Engineer: The target is acyl-ACP:UDP-N-acetylglucosamine O-acyltransferase from Enterobacteriaceae, possibly just one domain of it: MTKVGSDNLLMINAHVAHDCTVGNRCILANNATLAGHVSVDDFAIIGGMTAVHQFCIIGAHVMVGGCSGVAQDVPPVCDCAG

The starting minibinder is: SSIAEESRLYREMLKKAKTNEERWKVMDEIIRKKAKRILKVAKKIKSKRALKIYDMLLDLLKRQKKRGSDVDFVLDVADEIEEEAEREAS

Co-folded model of the target and the binder:
Amino acid sequence: MTKVGSDNLLMINAHVAHDCTVGNRCILANNATLAGHVSVDDFAIIGGMTAVHQFCIIGAHVMVGGCSGVAQDVPPVCDCAG
Amino acid sequence: SSIAEESRLYREMLKKAKTNEERWKVMDEIIRKKAKRILKVAKKIKSKRALKIYDMLLDLLKRQKKRGSDVDFVLDVADEIEEEAEREAS
Repeated sequence: MTKVGSDNLLMINAHVAHDCTVGNRCILANNATLAGHVSVDDFAIIGGMTAVHQFCIIGAHVMVGGCSGVAQDVPPVCDCAG
Repeated sequence: SSIAEESRLYREMLKKAKTNEERWKVMDEIIRKKAKRILKVAKKIKSKRALKIYDMLLDLLKRQKKRGSDVDFVLDVADEIEEEAEREAS
């Protein structure tokens, strides 16, 4: 079962397939596509036209560039003062 | 569109910045200008979603500036956010 949290911005034609988990305050830009069993943690940004392969985990605060193919887990990025 | 036309000019401005500090000063100005346009539209059409889009653009600026992210990628996302606001208004 797919679960989508709060305050996300899913732009035109963004697609979240079956059995996904999307956290809170994520941005999925136009035509961003999550395959089945993908997890996207809080504050992650998936650029336009990017596809995320099934079973991948996109860590919190990650920014994935546009027109990309994600085939492996992407570890979270620290939200700390730089 | 005007977003696409502005984006080419903005990328030139960002390339001309000689330091990260100058670059982020330019980026700050760009994003705040986009945010002002979105807010004006959001108030005009009384859209809660457009207000959310406005908030998320400012949050993008805050978080990515702190992180020192690639300004070209941040501009790409900011352009997409403004495009989404235009779709909300149409």

Analyst: All the structures and binding effects here are computed predictions, not measurements.

Engineer: The first mutant changes binder Glu80 to Asp, in helix 4. The glutamate rests against target Met11 and hydrogen-bonds to the backbone of target Gly48. What happens?

Analyst: Predicted affinity rises, and this mutant becomes the template, the design that further changes build on. Asp80 keeps the Met11 contact but gives up the hydrogen bond. The shorter acid may fit more comfortably, though the contacts alone don't explain the gain.

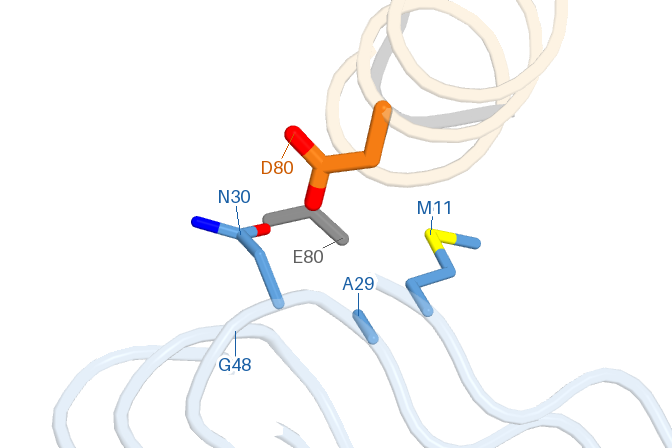
Glu80 to Asp, with the old side chain in gray, the new one in orange, and target Met11, Ala29, Asn30 and Gly48 in blue. Each close-up shows one of several predicted models, with close polar atoms joined by dashes; some don't hold up in repeat predictions, and the text doesn't count them.

Engineer: What about binder Glu5 to Ala? It sits in helix 1 and has no lasting contact with the target.

Analyst: Predicted affinity holds steady, so the template stays. Alanine doesn't engage the target either, which probably explains the indifference.

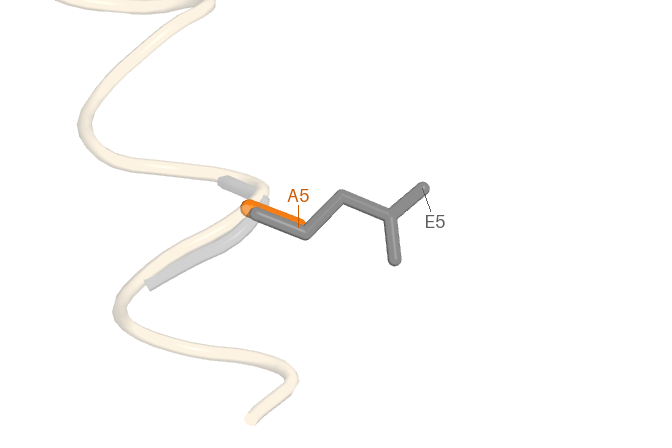
Glu5 to Ala, with no target residue near enough to draw.

Engineer: Suppose binder Asp80, lying against target Met11, goes to Val.

Analyst: Predicted affinity falls sharply, and the template keeps Asp. Valine still touches Met11, so that contact is evidently not enough. Both acids do better here, suggesting that the site prefers a polar group to a branched hydrocarbon.

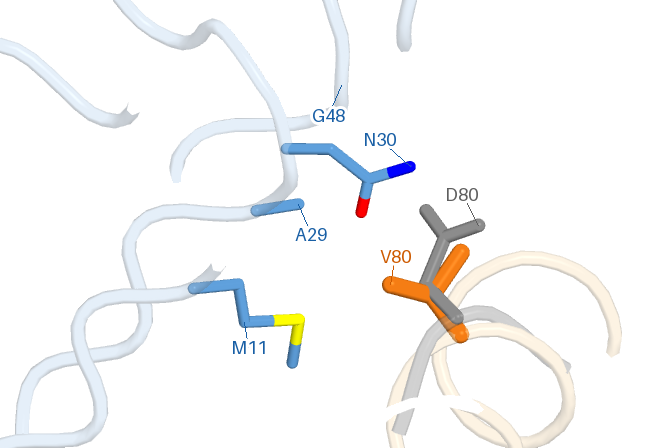
Asp80 to Val, beside target Met11, Ala29, Asn30 and Gly48.

Engineer: Next come Ile53 to Val and Arg63 to Met, both in binder helix 3. The isoleucine grazes target Leu9, while the arginine lies against target Phe43 and forms a salt bridge with target Asp79.

Analyst: There is a large fall in predicted affinity, so neither is kept. Val53 still grazes Leu9 and Met63 still meets Phe43, but the salt bridge goes, as does binder Lys66's contact with target Ala81. Losing the charge pair could matter, but the effects of the two changes can't be separated.

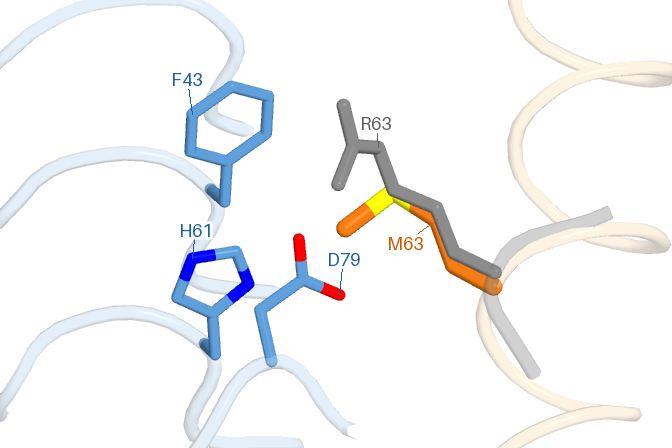
Arg63 to Met, with target Phe43, His61 and Asp79.

Engineer: Binder Arg49, also in helix 3, hydrogen-bonds to the backbone of target Leu10. How does Arg49 to Gln fare?

Analyst: Predicted affinity falls, and Arg stays. Glutamine only brushes target Leu9, and is probably too short to make the backbone bond. A new hydrogen bond from binder Asp80 to target Asn30 doesn't make up the difference.

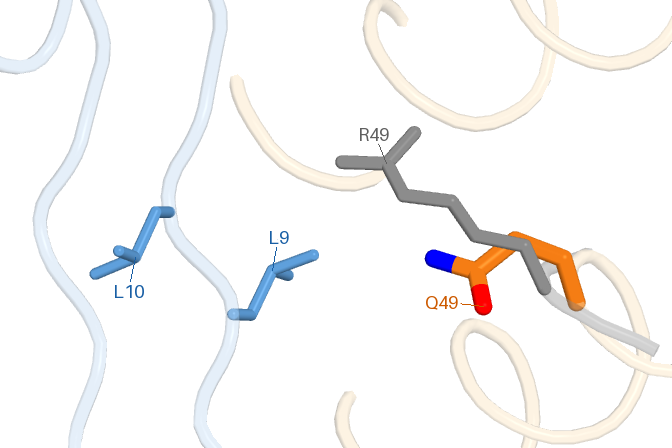
Arg49 to Gln, near target Leu9 and Leu10.

Engineer: And binder Glu84 to Lys? This helix 4 glutamate touches target Met11 and hydrogen-bonds to the backbone of target Ile12.

Analyst: Predicted affinity falls steeply, so the template is unchanged. Lysine keeps Met11 but bonds to the target's Leu10 backbone instead, and binder Arg49 loses its own bond there. Despite some new contacts elsewhere, binder Val77 also leaves target Ile45. Lysine cannot accept a hydrogen bond as glutamate does, and its positive charge may displace Arg49.

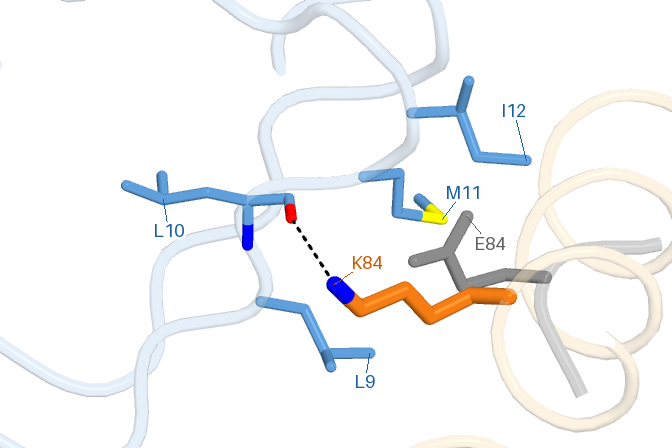
Glu84 to Lys, alongside target Leu9, Leu10, Met11 and Ile12.

Engineer: Take two changes in binder loops, Ala17 to Tyr and Ser69 to Thr. The alanine doesn't engage the target, and the serine just skims target Met63.

Analyst: Predicted affinity is about the same, and neither carries forward. Tyr17 stays off the target and Thr69 skims Met63 as before, although binder Asp80 picks up target Ala29. Both positions seem peripheral.

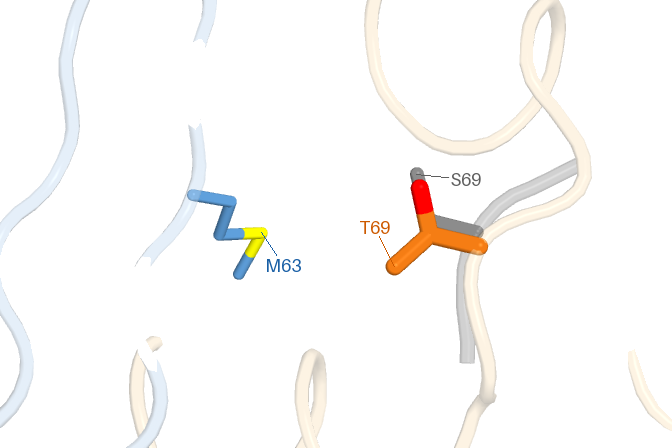
Ser69 to Thr, next to target Met63.

Engineer: In binder helix 4, Phe73 lies across target Met63, Val64 and Gly65. What does Phe73 to Asp do?

Analyst: It raises predicted affinity, giving a new template. Asp73 retains only Met63. Binder Lys66 loses target Ala81, and binder Arg67 loses its bond to the target's His61 backbone. However, binder Asp80 now nestles against target Ala29 and Asn30, hydrogen-bonding to the latter. Removing the bulky ring may let helix 4 settle more favorably.

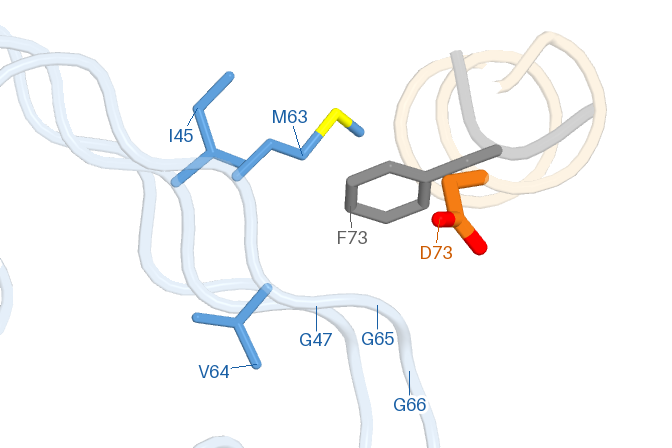
Phe73 to Asp, with target residues including Ile45, Met63, Val64 and Gly65.

Engineer: Binder Asp59 forms a salt bridge from helix 3 to target Arg25. What about Asp59 to Pro?

Analyst: Predicted affinity falls, and Asp remains. Proline makes no lasting target contact. Binder Met56 also loses Arg25, and binder Arg63 loses its bridge to target Asp79. Proline removes the charge and tends to bend helices, so either effect could be responsible.

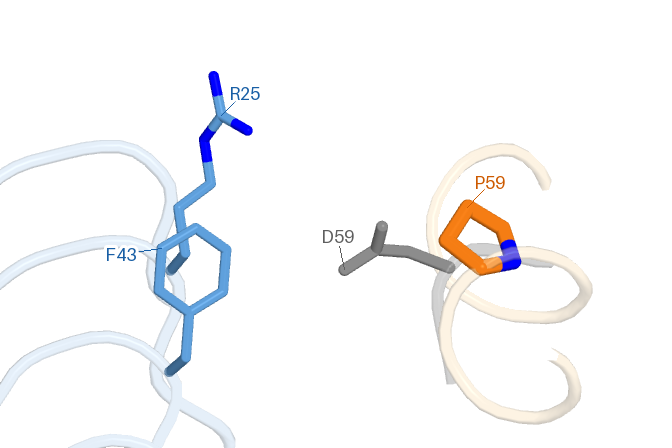
Asp59 to Pro, near target Arg25 and Phe43.

Engineer: Now Glu29 to Pro in binder helix 2, together with Met56 to Phe in helix 3. The glutamate is clear of the target, and the methionine contacts target Leu9, Arg25 and Ile27.

Analyst: Predicted affinity rises, and both enter the template. Phe56 keeps those contacts and extends to target Asp7 and Asn8, while binder Lys66 regains target Ala81. The broad ring plausibly covers this partly hydrophobic patch more fully. Pro29 stays clear of the target, but an indirect contribution can't be excluded.

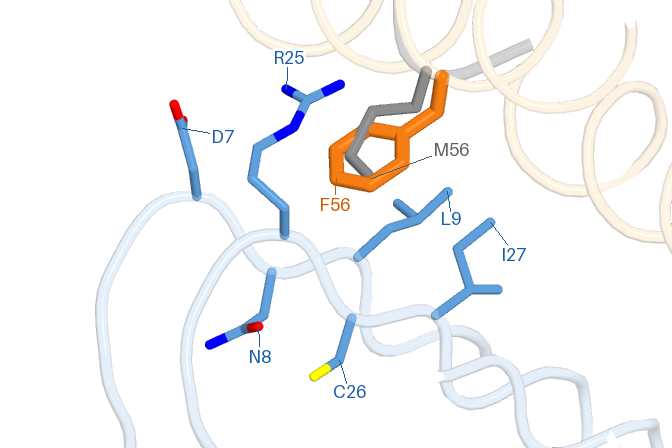
Met56 to Phe, among target Asp7, Asn8, Leu9, Arg25 and Ile27.

Engineer: Consider binder Arg67 to Val with Arg87 to Val. Arg67, in helix 3, touches target Val77 and now pairs with target Asp79. Arg87, in helix 4, touches target Ile12 and hydrogen-bonds to target Asn30.

Analyst: Predicted affinity falls, so both arginines stay. Val67 keeps the contact with target Val77, and binder Lys66 takes over the salt bridge. Val87 drops out of the interface, and binder Asp80 and Glu83 lose their bonds to Asn30 too. The dismantled polar network is a plausible cause, though neither change is isolated.

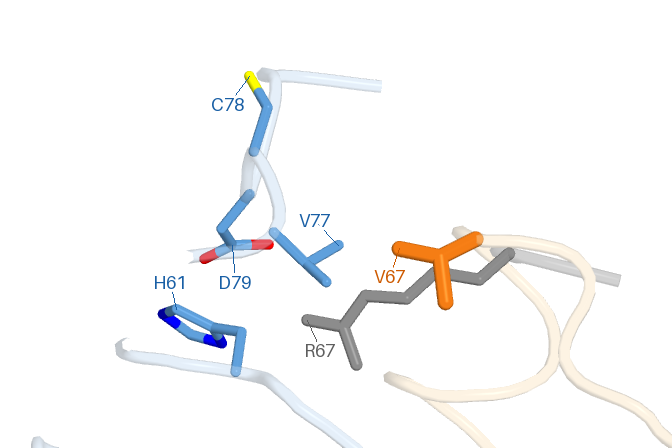
Arg67 to Val, with target His61, Val77, Cys78 and Asp79.

Engineer: Binder Val74 leans on target Met63 from helix 4. How about Val74 to Ala?

Analyst: Predicted affinity hardly moves, and the template stands. Alanine only brushes Met63, binder Val77 loses that residue, and binder Asp80 lets go of target Asn30. These contacts appear to be dispensable here.

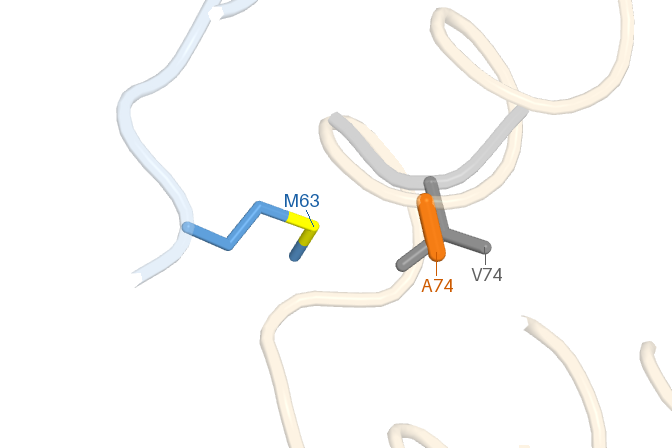
Val74 to Ala, beside target Met63.

Engineer: Back at binder Glu84, with its hold on target Met11 and the Ile12 backbone, what comes of Glu84 to Ala?

Analyst: A fall in predicted affinity, so Glu is retained. Alanine loses both contacts. Binder Arg49 again loses the target's Leu10 backbone, and binder Arg87 loses its bond to target Asn30. The acid may help position those arginines as well as making its own bond.

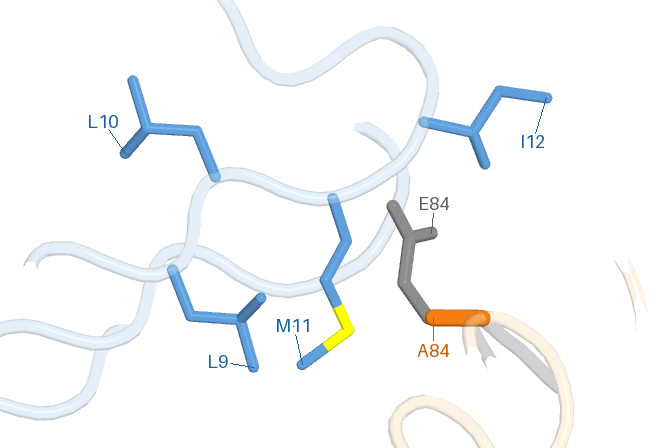
Glu84 to Ala, with target Leu9, Leu10, Met11 and Ile12.

Engineer: Binder Arg63 touches target Phe43 and pairs with target Asp79. What if Arg63 goes to Gly?

Analyst: Predicted affinity is essentially unchanged, and the template keeps Arg. Glycine makes neither contact, perhaps tolerably because binder Arg67 also pairs with Asp79. That cautions against blaming the lost salt bridge for the earlier Val53 and Met63 result, although the template was different then.

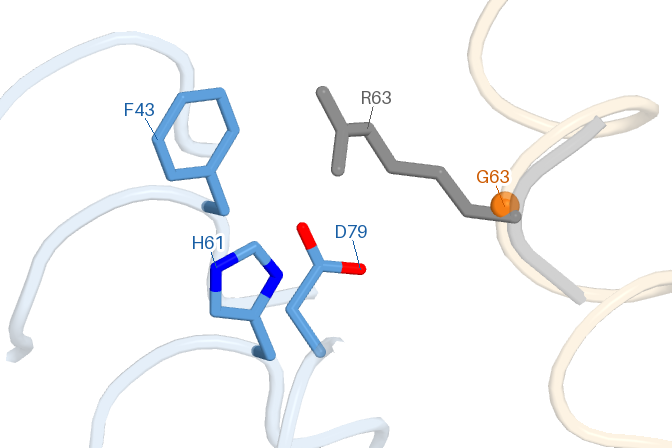
Arg63 to Gly, near target Phe43, His61 and Asp79.

Engineer: In this template, binder Asp73 only grazes target Met63 and Gly65. Does Asp73 to Thr matter?

Analyst: Predicted affinity stays level, so Asp remains. Threonine sits more firmly against Met63, while binder Val77 loses that contact and binder Asp80 and Glu83 loosen their hold on target Asn30. The earlier gain at this position probably owes more to shedding the ring than to adding a charge.

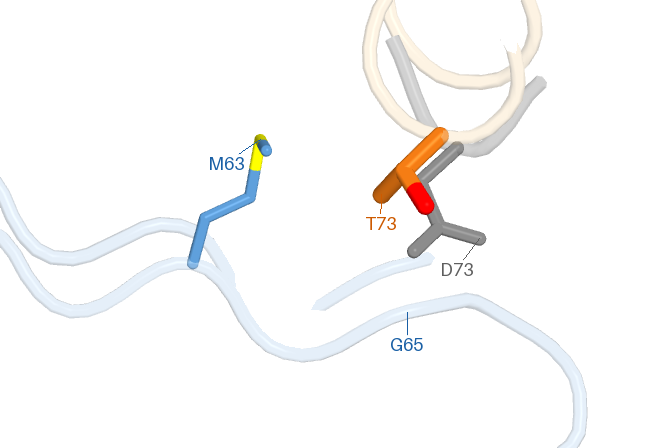
Asp73 to Thr, beside target Met63 and Gly65.

Engineer: Next are Leu60 to Arg and Arg67 to Asn, in binder helix 3. The leucine brushes target Ile45, and the arginine touches target Val77 and pairs with target Asp79.

Analyst: Predicted affinity falls a long way, and both are discarded. Arg60 contacts target Phe43 and Ile45 and bonds to the backbones of target Arg25 and Phe43. Asn67 merely skims target His61 and Asp79. Binder Asp55 loses its bridge to Arg25, and binder Lys66 loses target Ala81. A positive charge crowded beside Arg25 may be costly, but so may the loss of Arg67.

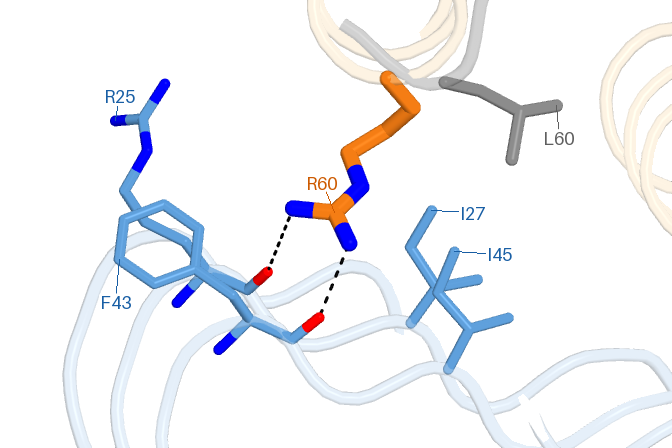
Leu60 to Arg, among target Arg25, Ile27, Phe43 and Ile45.

Engineer: What about binder Glu84 to Met, again replacing the acid that touches target Met11 and bonds to the Ile12 backbone?

Analyst: Predicted affinity falls, leaving Glu in place. Methionine contacts target Leu9 and Met11, and binder Ile81 gains Leu9, but the Ile12 bond disappears. As with Lys and Ala, binder Arg49 loses its bond to target Leu10. Extra hydrophobic contact apparently can't replace this pair of backbone bonds.

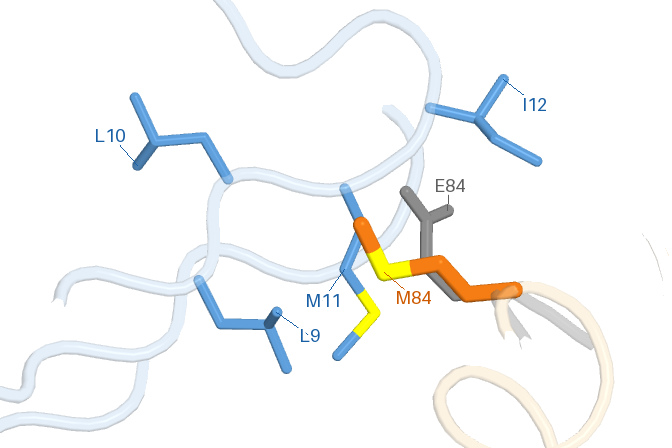
Glu84 to Met, alongside target Leu9, Leu10, Met11 and Ile12.

Engineer: Binder Val77, in helix 4, sits against target Ile27, Ile45 and Met63. And Val77 to Leu?

Analyst: Predicted affinity shows no real change, so Val stays. Leucine keeps both isoleucines but loses Met63, and binder Asp80 and Glu83 give up contacts around target Ala29 and Asn30. Either aliphatic side chain seems to suit this hydrophobic patch.

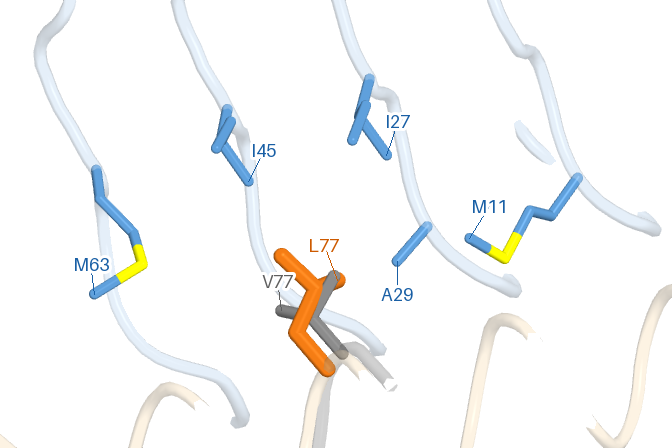
Val77 to Leu, with target Met11, Ile27, Ala29, Ile45 and Met63.

Engineer: Which design is best overall?

Analyst: The template carrying Glu80 to Asp, Phe73 to Asp, Glu29 to Pro and Met56 to Phe. Its predicted affinity is far above that of the starting design, and its interface is modelled with confidence. The sequence is: SSIAEESRLYREMLKKAKTNEERWKVMDPIIRKKAKRILKVAKKIKSKRALKIYDFLLDLLKRQKKRGSDVDDVLDVADDIEEEAEREAS

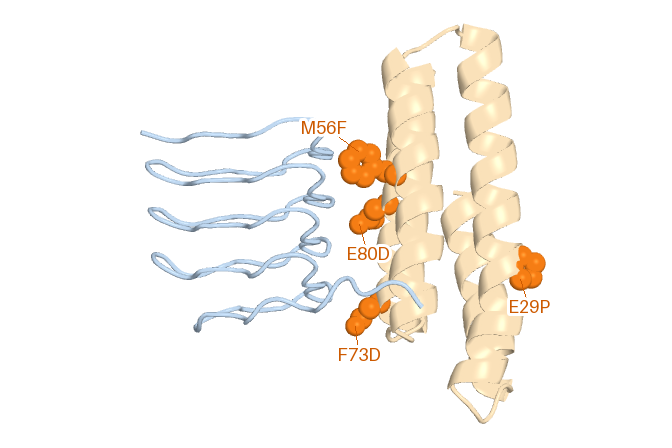
The final complex, with the target in pale blue, the binder in pale orange, and side chains that differ from the start as orange spheres.

Engineer: So what does this target want from a binder?

Analyst: The predictions favor binder helices 3 and 4 lying across the target's loops and bonding to their exposed backbone. The clearest preferences are binder Glu84 for target Ile12, binder Arg49 for target Leu10, and a short acid at binder position 80, near target Met11 and Asn30. Binder Asp59 facing target Arg25 is also favored, though proline is its only comparison.

For packing, they favor a small polar residue at binder position 73 and Val or Leu at 77, against target Ile27 and Ile45. Binder Phe56 over target Leu9 and Ile27 looks useful, as do binder Arg67 and Arg87, but that evidence comes from paired changes. Binder Val74 and Arg63 can each be trimmed with little predicted cost.

In the binder, the predictions argue against Val at 80, Phe at 73, Pro at 59, Gln at 49, and giving up the acid at 84, especially for Lys. They also disfavor Val53 with Met63, and Arg60 with Asn67.